The target was an HPt domain-containing protein from Sulfitobacter.

Target sequence: MKRFTYELPGMSEIRTRFIDLLAERRERIASHTVAAWDAKNPADIKTNLAAAQATLHQIAGTAGSLGFGPLGDTARACEIRIIKHLEENDTTSLTCPGDLIVELDDFVAQCRTVSLPN

Starting nanobody, numbered sequentially along the chain: DVQLVESGGGLVQPGGSLRLSCAYSGSTIGIIVVDWYRQAPGKERELVAGIMRLVDADADSTNYADSVKGRFTISRDSAKNTVYLQMNSLKPEDTAVYYCNAAQRRGGKAYDYWGQGTQVTVSS

Modelled complex:
Amino acid sequence: MKRFTYELPGMSEIRTRFIDLLAERRERIASHTVAAWDAKNPADIKTNLAAAQATLHQIAGTAGSLGFGPLGDTARACEIRIIKHLEENDTTSLTCPGDLIVELDDFVAQCRTVSLPN
Amino acid sequence: DVQLVESGGGLVQPGGSLRLSCAYSGSTIGIIVVDWYRQAPGKERELVAGIMRLVDADADSTNYADSVKGRFTISRDSAKNTVYLQMNSLKPEDTAVYYCNAAQRRGGKAYDYWGQGTQVTVSS
């Protein structure tokens, strides 16, 4: 099949690099999610949630401009949820709630879907 | 929606055992995490034990508060839509209302549900 297509120079490479970074970033989010859930003290919960939040921020900041708007919106929502959770909870009583875990795991699954080879 | 019903609480002597059940019903597809919490009078609600199976995981994962590790065991019977908390070697400080929390993945969002609680009293 032959057809003429137009795309800005280098855009395919930029999207490919975003997908490569996304694979590393989703794994970091997944690892921090599990570590936060397994943590026995508030400081480790906070550290791992903050690390997940920072990674979500990186994704949210770039995804929309590369055509991954829904992914970027979900990353932002997860980031905001973590920020709110950390602000609303006393450091002595901070927990890692199951619904936050599910929200983060769902985002990781979305990252896998976007990362599938074409 | 999902409904959670806790059962199995009661009065028991120190050193005794109880098994709590958390039965979930309704639209239960996508329940990923089930946690047991407890709240003693005048204290904040605390996590006791949790069981989860993330979407890519091969098996259930469990965690426990340090104060109950080695004495309590959480398990899941998926056929019965029920999570159990086996509580052995009970101490007076285990006295609390025990609550089940379930977290569900549905339509790209997370929802959680709470039961109404079951009282556990450990007293001589």

All structures and binding outcomes here came from computational prediction, not from measurement.

## Step 1: position 108

Binder Gly108 in CDR3, which grazed target Asp106, was changed to Gln. The variant was predicted to bind about as well as the starting design, which remained the current lead. Gln108 only brushed target Thr74, Asp106 and Gln110, probably too lightly to matter.

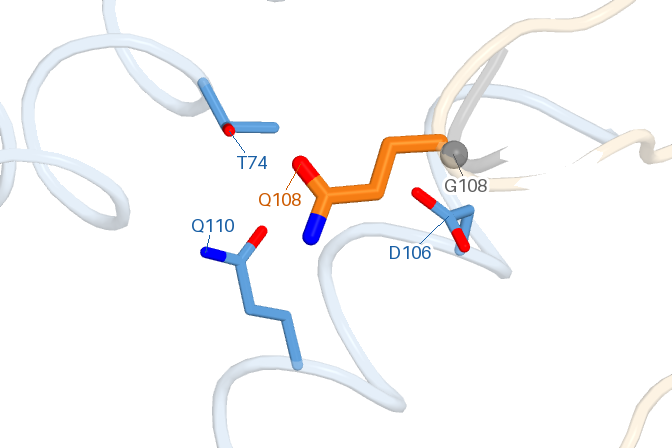
Gly108 to Gln near target Thr74, Asp106 and Gln110, with the old side chain gray, the new one orange and target residues blue. In every panel, a dashed line is a polar contact in that particular model; some don't hold up in repeat predictions, and the text doesn't count them.

## Step 2: position 52

Binder Met52 in CDR2, which rested against target Trp37, was changed to Leu. Predicted affinity rose, and the variant became the current lead. Leu52 reached both Trp37 and Val34 on the target. Binder Leu54 gained contact with target Ala30, Thr33 and Val34, while binder Val33 left target Gly98 and Ile101. The shorter, branched side chain probably seated CDR2 more closely on this largely hydrophobic helical surface.

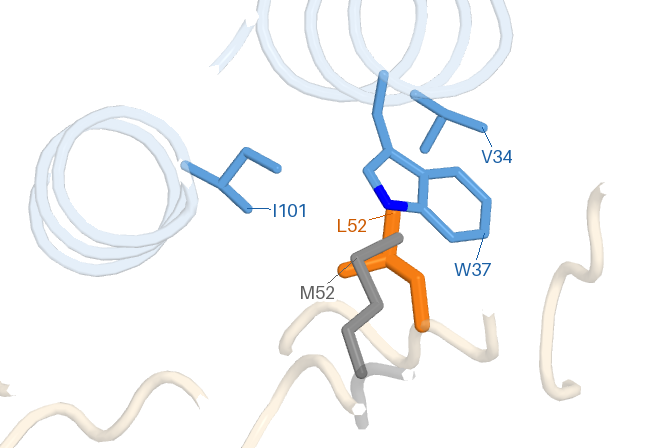
Met52 to Leu beside target Val34, Trp37 and Ile101.

## Step 3: positions 32, 50, 51 and 54

The binder received Ile32 to Val, Gly50 to Leu, Ile51 to Tyr and Leu54 to Phe. Ile32 in CDR1 had contacted target Val102, Gly50 and Ile51 had skimmed target Trp37, and Leu54 had covered target Ala30, Thr33, Val34 and Asp105. The changes were expected to weaken binding greatly and were dropped. No reliable complex emerged. Added bulk may have crowded CDR2, although no single change could be blamed.

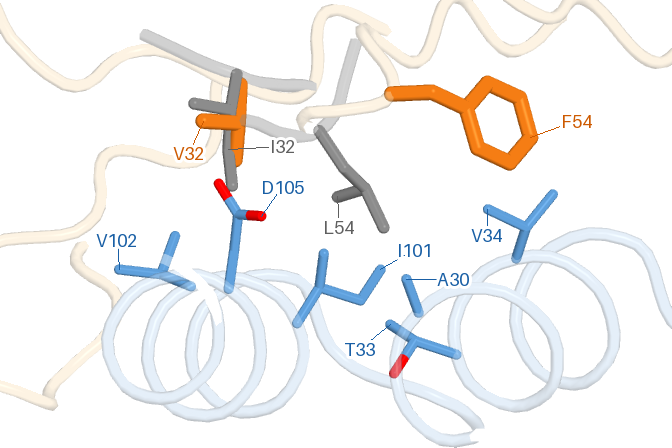
Leu54 to Phe and Ile32 to Val, overlaid on the earlier pose near target Ala30, Thr33, Val34, Val102 and Asp105.

## Step 4: positions 32, 51, 52 and 55

The binder changes were Ile32 to Val, Ile51 to Met, Leu52 to Lys and Val55 to Gln. Ile32 had met target Val102, Ile51 had grazed Trp37, and Leu52 had lain against Val34 and Trp37. Val55 had contacted target Asp105, Val108, Ala109 and Arg112, with backbone hydrogen bonds to Asp105 and Arg112. The outcome was a predicted loss of affinity, so the current lead stood.

Gln55 added a hydrogen bond to target Asp106 but lost Val108, Ala109 and Arg112. Lys52 lost target Val34, and binder Leu54 slipped from target Ala30 and Thr33 toward Ile101. Reduced nonpolar packing plausibly outweighed the new bond.

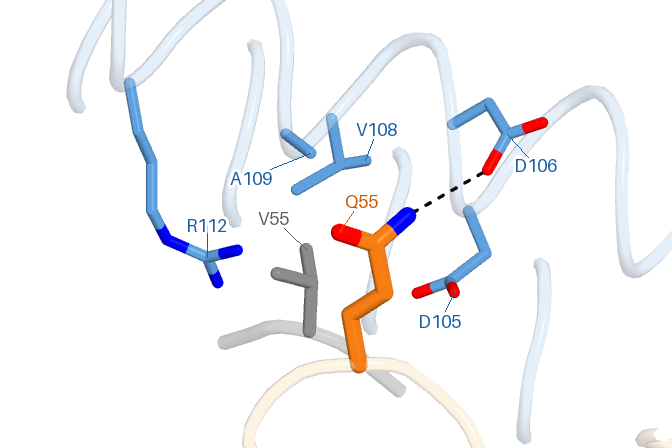
Val55 to Gln beside target Asp105, Asp106, Val108, Ala109 and Arg112.

## Step 5: position 54

Binder Leu54, seated on target Ala30, Thr33, Val34 and Asp105, was changed to Phe alone. Predicted binding was much weaker, and Leu was retained. Phe54 kept those neighbors and added target Ile101, Leu104 and Val108. In the binder framework, Ser61 gained target Trp37 and Asn63 lost target Asp38. The contacts did not explain so large a decline, though the ring may have fitted poorly between the helices.

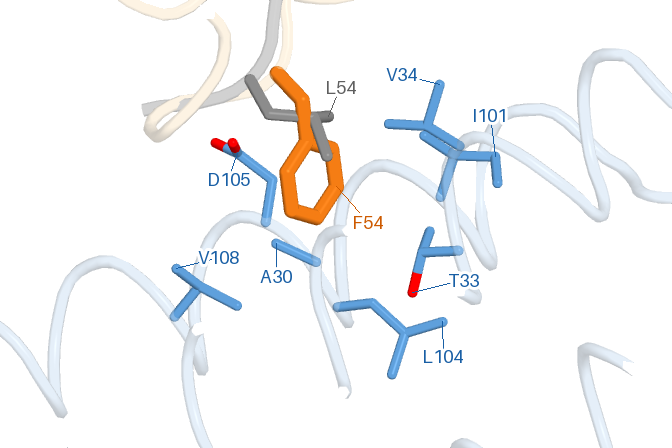
Leu54 to Phe among target Ala30, Thr33, Val34, Ile101, Leu104, Asp105 and Val108.

## Step 6: positions 33, 52, 56 and 105

This step combined binder Val33 to Ile, Leu52 to Tyr, Asp56 to Ala and Arg105 to Tyr. Val33 and Leu52 had shared target Trp37, with Leu52 also on Val34. Asp56 had formed salt bridges with target Arg26 and Arg112, and Arg105 had lain on target Val102 while pairing with Asp106. The variant was modelled as holding the target far more loosely and was discarded. Its placement was uncertain, perhaps because packing and polar contacts were disturbed together.

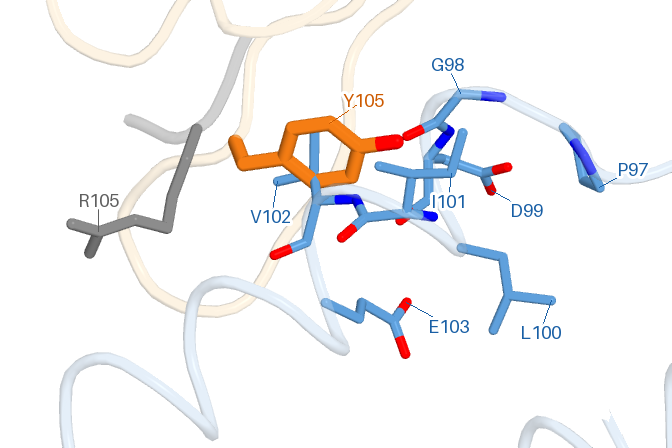
Arg105 to Tyr, overlaid on the earlier pose near target Gly98, Asp99, Val102 and Glu103.

## Step 7: positions 56 and 58

Binder Asp56 and Asp58 were each changed to Asn. Asp56 had paired with target Arg26 and Arg112 and touched Val108, whereas Asp58 had no persistent partner. The variant was predicted to bind far worse and was not kept. No dependable pose was found. Asn may have surrendered the salt bridges without offering extra packing in return, but an effect of Asn58 could not be excluded.

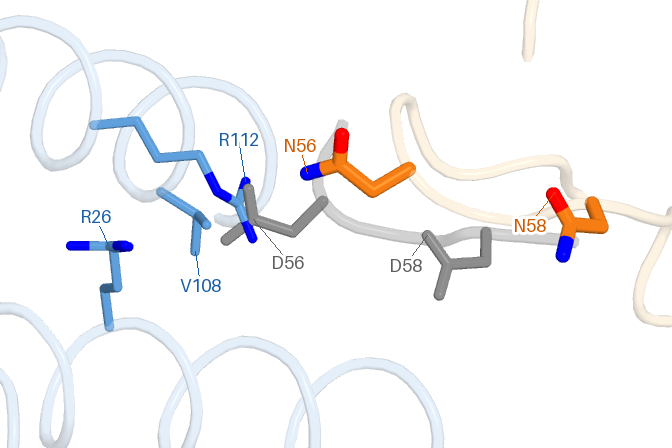
Asp56 to Asn and Asp58 to Asn, with target Arg26, Val108 and Arg112.

## Step 8: positions 32, 56, 104 and 105

The binder received Ile32 to Glu, Asp56 to Asn, Gln104 to Leu and Arg105 to Ser. Ile32, Arg105 and, faintly, Gln104 had contacted target Val102. Asp56 had paired with target Arg26 and Arg112, and Arg105 with target Asp106. Computed affinity fell sharply, leaving the current lead in place. The binder could not be positioned reliably. Among several possible causes, Glu32 put a negative charge at a nonpolar contact near target aspartates.

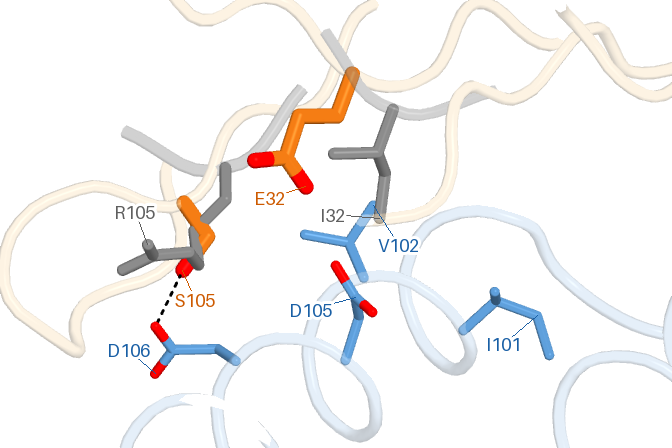
Arg105 to Ser and Ile32 to Glu near target Ile101, Val102, Asp105 and Asp106.

## Step 9: positions 51, 52, 105 and 110

The binder changes were Ile51 to Leu, Leu52 to Glu, Arg105 to Lys and Ala110 to Leu. On the target, Ile51 had skimmed Trp37, Leu52 had met Val34 and Trp37, Arg105 had engaged Val102 and Asp106, and Ala110 had rested on Asp99 and Val102. The set was expected to impair binding severely and was rejected. No credible pose resulted. Either charge at position 52 or bulk at position 110 could have contributed.

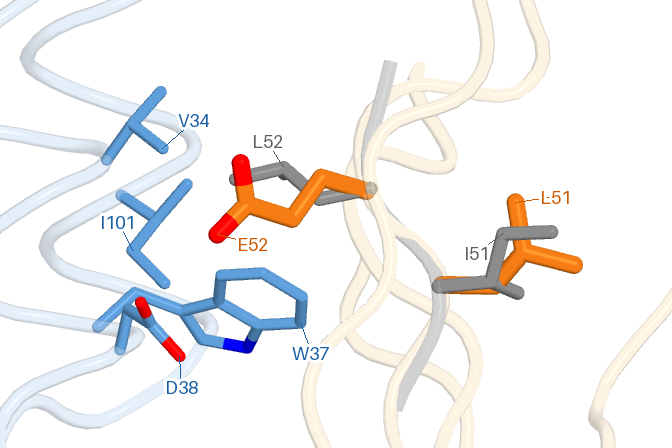
Leu52 to Glu and Ile51 to Leu, overlaid on the earlier pose near target Val34, Trp37, Asp38 and Ile101.

## Step 10: positions 103 and 105

In binder CDR3, Ala103 was changed to Val and Arg105 to Asn. Ala103 had contacted target Gly98, and Arg105 had lain on target Val102 with a salt bridge to Asp106. The pair gave a predicted gain in affinity and entered the current lead.

Asn105 stayed on target Val102 and hydrogen-bonded to target Asp105. Val103 only brushed target Gly98 and Val102, and binder Val33 lost target Trp37. A compact hydrogen-bond donor may have suited this site better than a long, flexible cation, but the two changes were not tested separately.

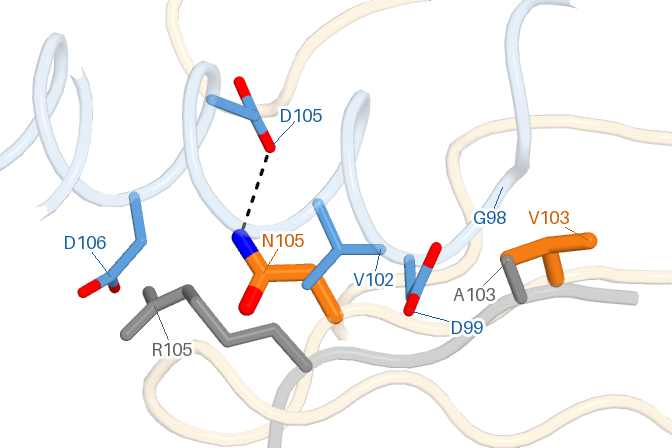
Arg105 to Asn and Ala103 to Val beside target Gly98, Val102, Asp105 and Asp106.

## Step 11: position 110

Binder Ala110, which sat against target Asp99 and Val102, was changed to Ile. Binding was predicted to be greatly weakened, so Ala stayed. This change alone left no trustworthy pose, suggesting that there was little room between CDR3 and the target helix. That would also fit the result with Leu110 in step 9.

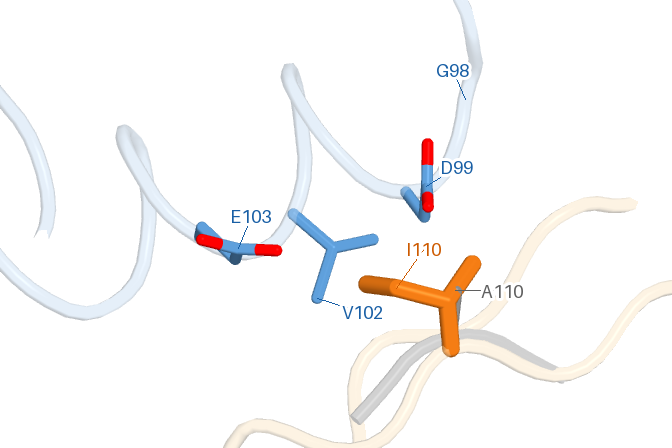
Ala110 to Ile, overlaid on the earlier pose near target Gly98, Asp99, Val102 and Glu103.

## Step 12: positions 52 and 54

Binder Leu52 and Leu54 were each changed to Gly. Leu52 had contacted target Val34 and Trp37, and Leu54 target Ala30, Val34 and Asp105. The modelled hold on the target was far looser, and both leucines were retained. No well-defined complex formed. Removing both side chains probably stripped away hydrophobic packing and made the loop more flexible.

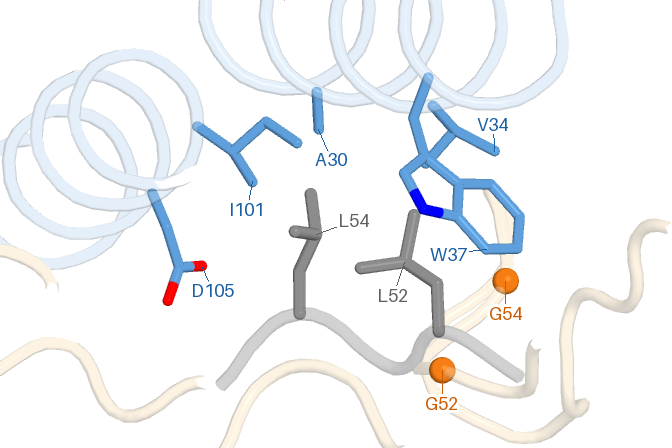
Leu52 to Gly and Leu54 to Gly, overlaid on the earlier pose near target Ala30, Val34, Trp37 and Asp105.

## Step 13: positions 55, 56, 107 and 109

This step combined binder Val55 to Leu, Asp56 to Tyr, Gly107 to Lys and Lys109 to Val. Val55 had rested on target Asp105 and hydrogen-bonded to it through the backbone, and Asp56 had paired with target Arg26 and Arg112. Gly107 and Lys109 had only grazed target Asp106 and Val102, respectively. The variant was predicted to bind better and became the current lead.

Leu55 preserved the Asp105 contacts, and Lys107 and Val109 remained peripheral. Tyr56 lay against target Ala109 and Arg112, so the salt bridges were dispensable in this combination. An aromatic ring can stack on arginine, which may have supplied packing that Asn56 could not, although no change here was isolated.

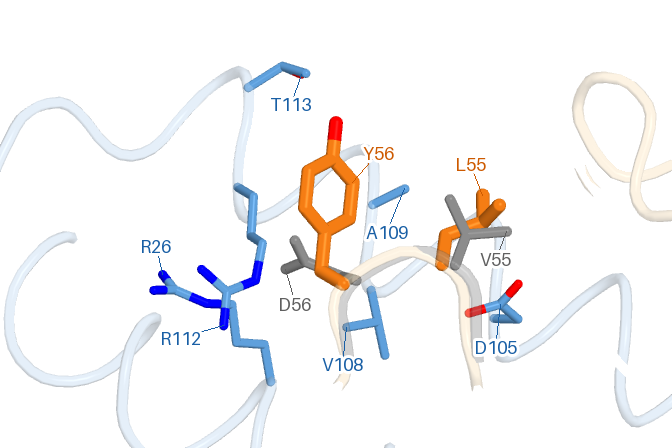
Asp56 to Tyr and Val55 to Leu beside target Arg26, Asp105, Ala109 and Arg112.

## Step 14: positions 52, 105, 108 and 110

The binder received Leu52 to Ile, Asn105 to Arg, Gly108 to Arg and Ala110 to Lys. Leu52 had contacted target Val34 and Trp37, and Ala110 target Asp99 and Val102. Asn105 had hydrogen-bonded to target Asp105, and the Gly108 backbone to target Asp106. Predicted affinity dropped steeply, and the changes were discarded. The pose was unresolved. Added positive charge was evidently not enough on this acidic helix, possibly because Lys overfilled position 110.

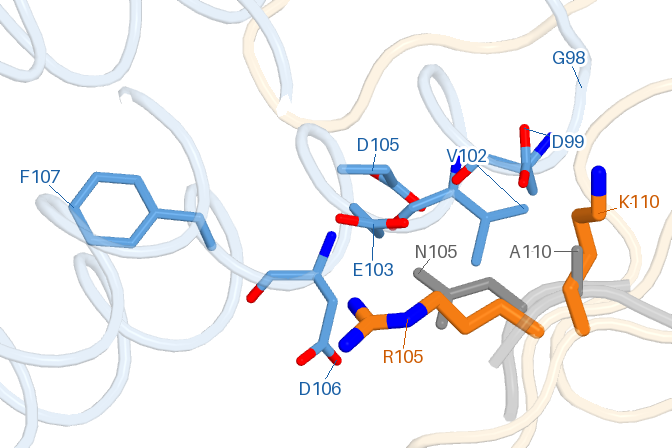
Ala110 to Lys and Asn105 to Arg, overlaid on the earlier pose near target Asp99, Val102, Glu103, Asp105 and Asp106.

## Step 15: positions 32 and 103

Binder Ile32, which contacted target Val102 and Asp105, was changed to Phe, and Val103, which skimmed target Gly98 and Val102, to Pro. The pair was expected to weaken binding greatly and was not adopted. The binder shifted, and Phe32 made no lasting contact, with binder Ile31 taking over its partners. Pro103 settled on target Gly98, Asp99 and Val102, but binder Leu52 and Leu54 lost target Val34, and Leu54 also lost Ala30. The shift probably cost more in CDR2 than it gained in CDR3.

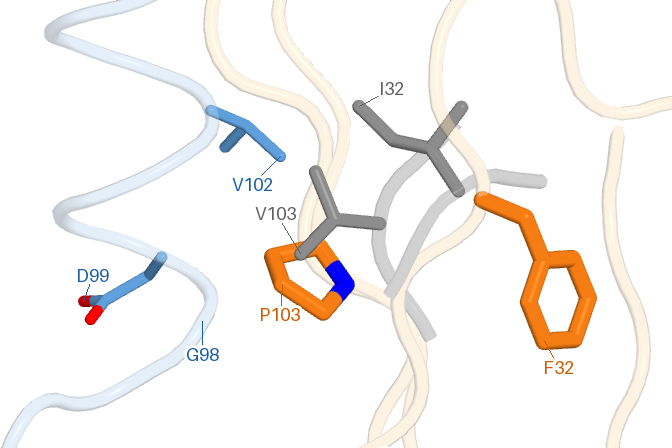
Val103 to Pro and Ile32 to Phe near target Gly98, Asp99 and Val102, with the old binder overlaid on the new pose.

## Step 16: position 103

Binder Val103, lightly touching target Gly98 and Val102, was changed to Pro alone. The result was a predicted loss of affinity, and Val was kept. Pro103 again met target Gly98, Asp99 and Val102, and the binder shifted. Binder Val33 gained target Trp37 and Gly98, and binder Asp35 hydrogen-bonded to the Gly98 backbone, but the leucines lost the same contacts as before. Proline thus sufficed to displace CDR2, while the larger decline in step 15 suggested an additional cost from Phe32.

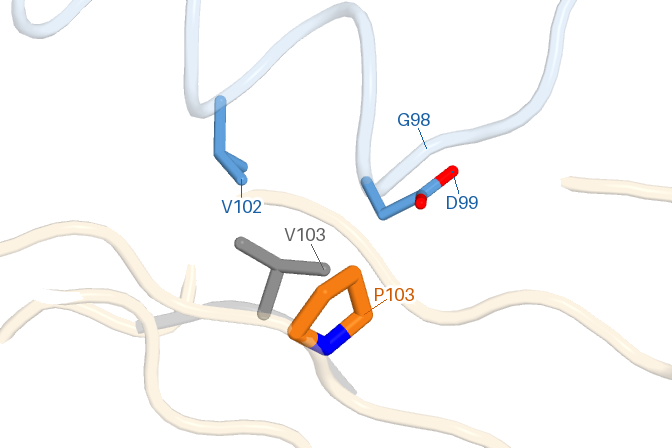
Val103 to Pro near target Gly98, Asp99 and Val102, with the old binder overlaid on the new pose.

## Step 17: positions 55 and 108

Binder Leu55 was changed to Asn and Gly108 to Tyr. Leu55 had rested on target Asp105, and the backbones of the two residues had hydrogen-bonded to target Asp105 and Asp106, respectively. Computed binding was much weaker than for the current lead, which was retained. No reliable pose remained. Either change might have disturbed a backbone bond, though the earlier tolerance of Gln108 argued against a strict need for glycine.

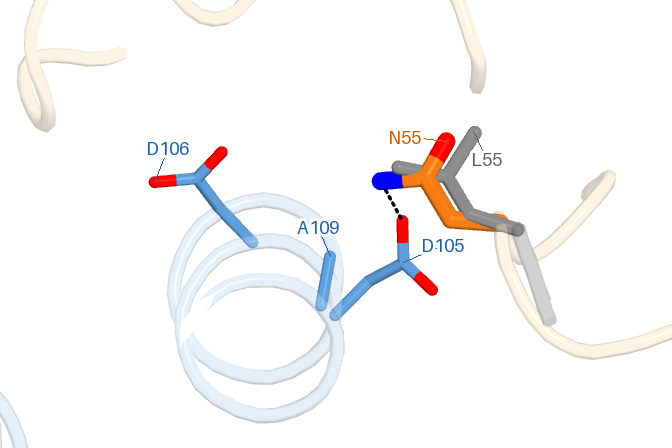
Leu55 to Asn beside target Asp105, Asp106 and Ala109.

## Step 18: positions 52 and 54

Binder Leu52 was changed to Ala and Leu54 to Gly. Together they had covered target Ala30, Thr33, Val34, Trp37 and Asp105. The variant was predicted to hold the target far more loosely and was dropped. As in step 12, the binder found no convincing position, probably because such small residues could not replace the leucines' packing.

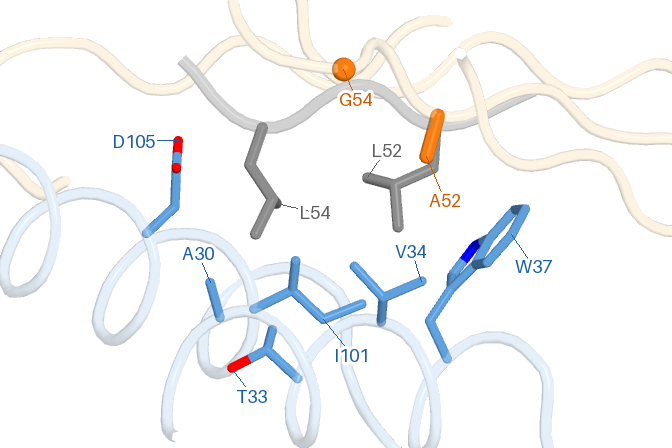
Leu52 to Ala and Leu54 to Gly, overlaid on the earlier pose near target Ala30, Thr33, Val34, Trp37 and Asp105.

## Final design and target preferences

The best design came from step 13. It had a confidently modelled interface and was predicted to bind far better than the start. It carried Met52 to Leu, Val55 to Leu, Asp56 to Tyr, Ala103 to Val, Arg105 to Asn, Gly107 to Lys and Lys109 to Val.

Final sequence: DVQLVESGGGLVQPGGSLRLSCAYSGSTIGIIVVDWYRQAPGKERELVAGILRLLYADADSTNYADSVKGRFTISRDSAKNTVYLQMNSLKPEDTAVYYCNAVQNRKGVAYDYWGQGTQVTVSS

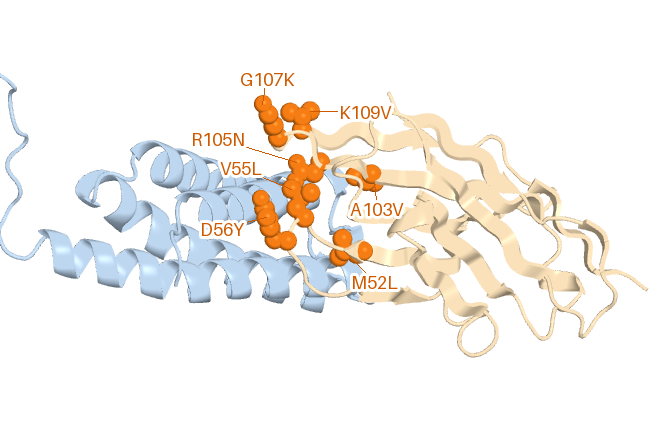
The final complex, with the target pale blue, the binder pale orange and side chains that differ from the start shown as orange spheres.

The predictions favored medium-sized aliphatic side chains in binder CDR2: Leu52 on target Val34 and Trp37, and Leu54 on target Ala30, Thr33, Val34 and Asp105. Next to these, the preferred combination had Leu55 bonding through its backbone to target Asp105 and aromatic Tyr56 against target Ala109 and Arg112. Framework Asn63 and Tyr64 added contacts with target Trp37 and Lys40, respectively.

Around target Val102, the predictions favored aliphatic Ile32, small Ala110 and, together with Val103, a short polar Asn105 bonding to target Asp105. The binder's Gly108 backbone engaged target Asp106.

The clearest changes to avoid, each unfavorable alone in the predictions, were Phe54, Ile110 and Pro103. Phe32, charge at position 52, shrinking both CDR2 leucines and Asn at both 56 and 58 were also disfavored, though only in combinations. Overall, the predictions favored a close fit that kept the CDR2 leucines seated over added bulk or charge.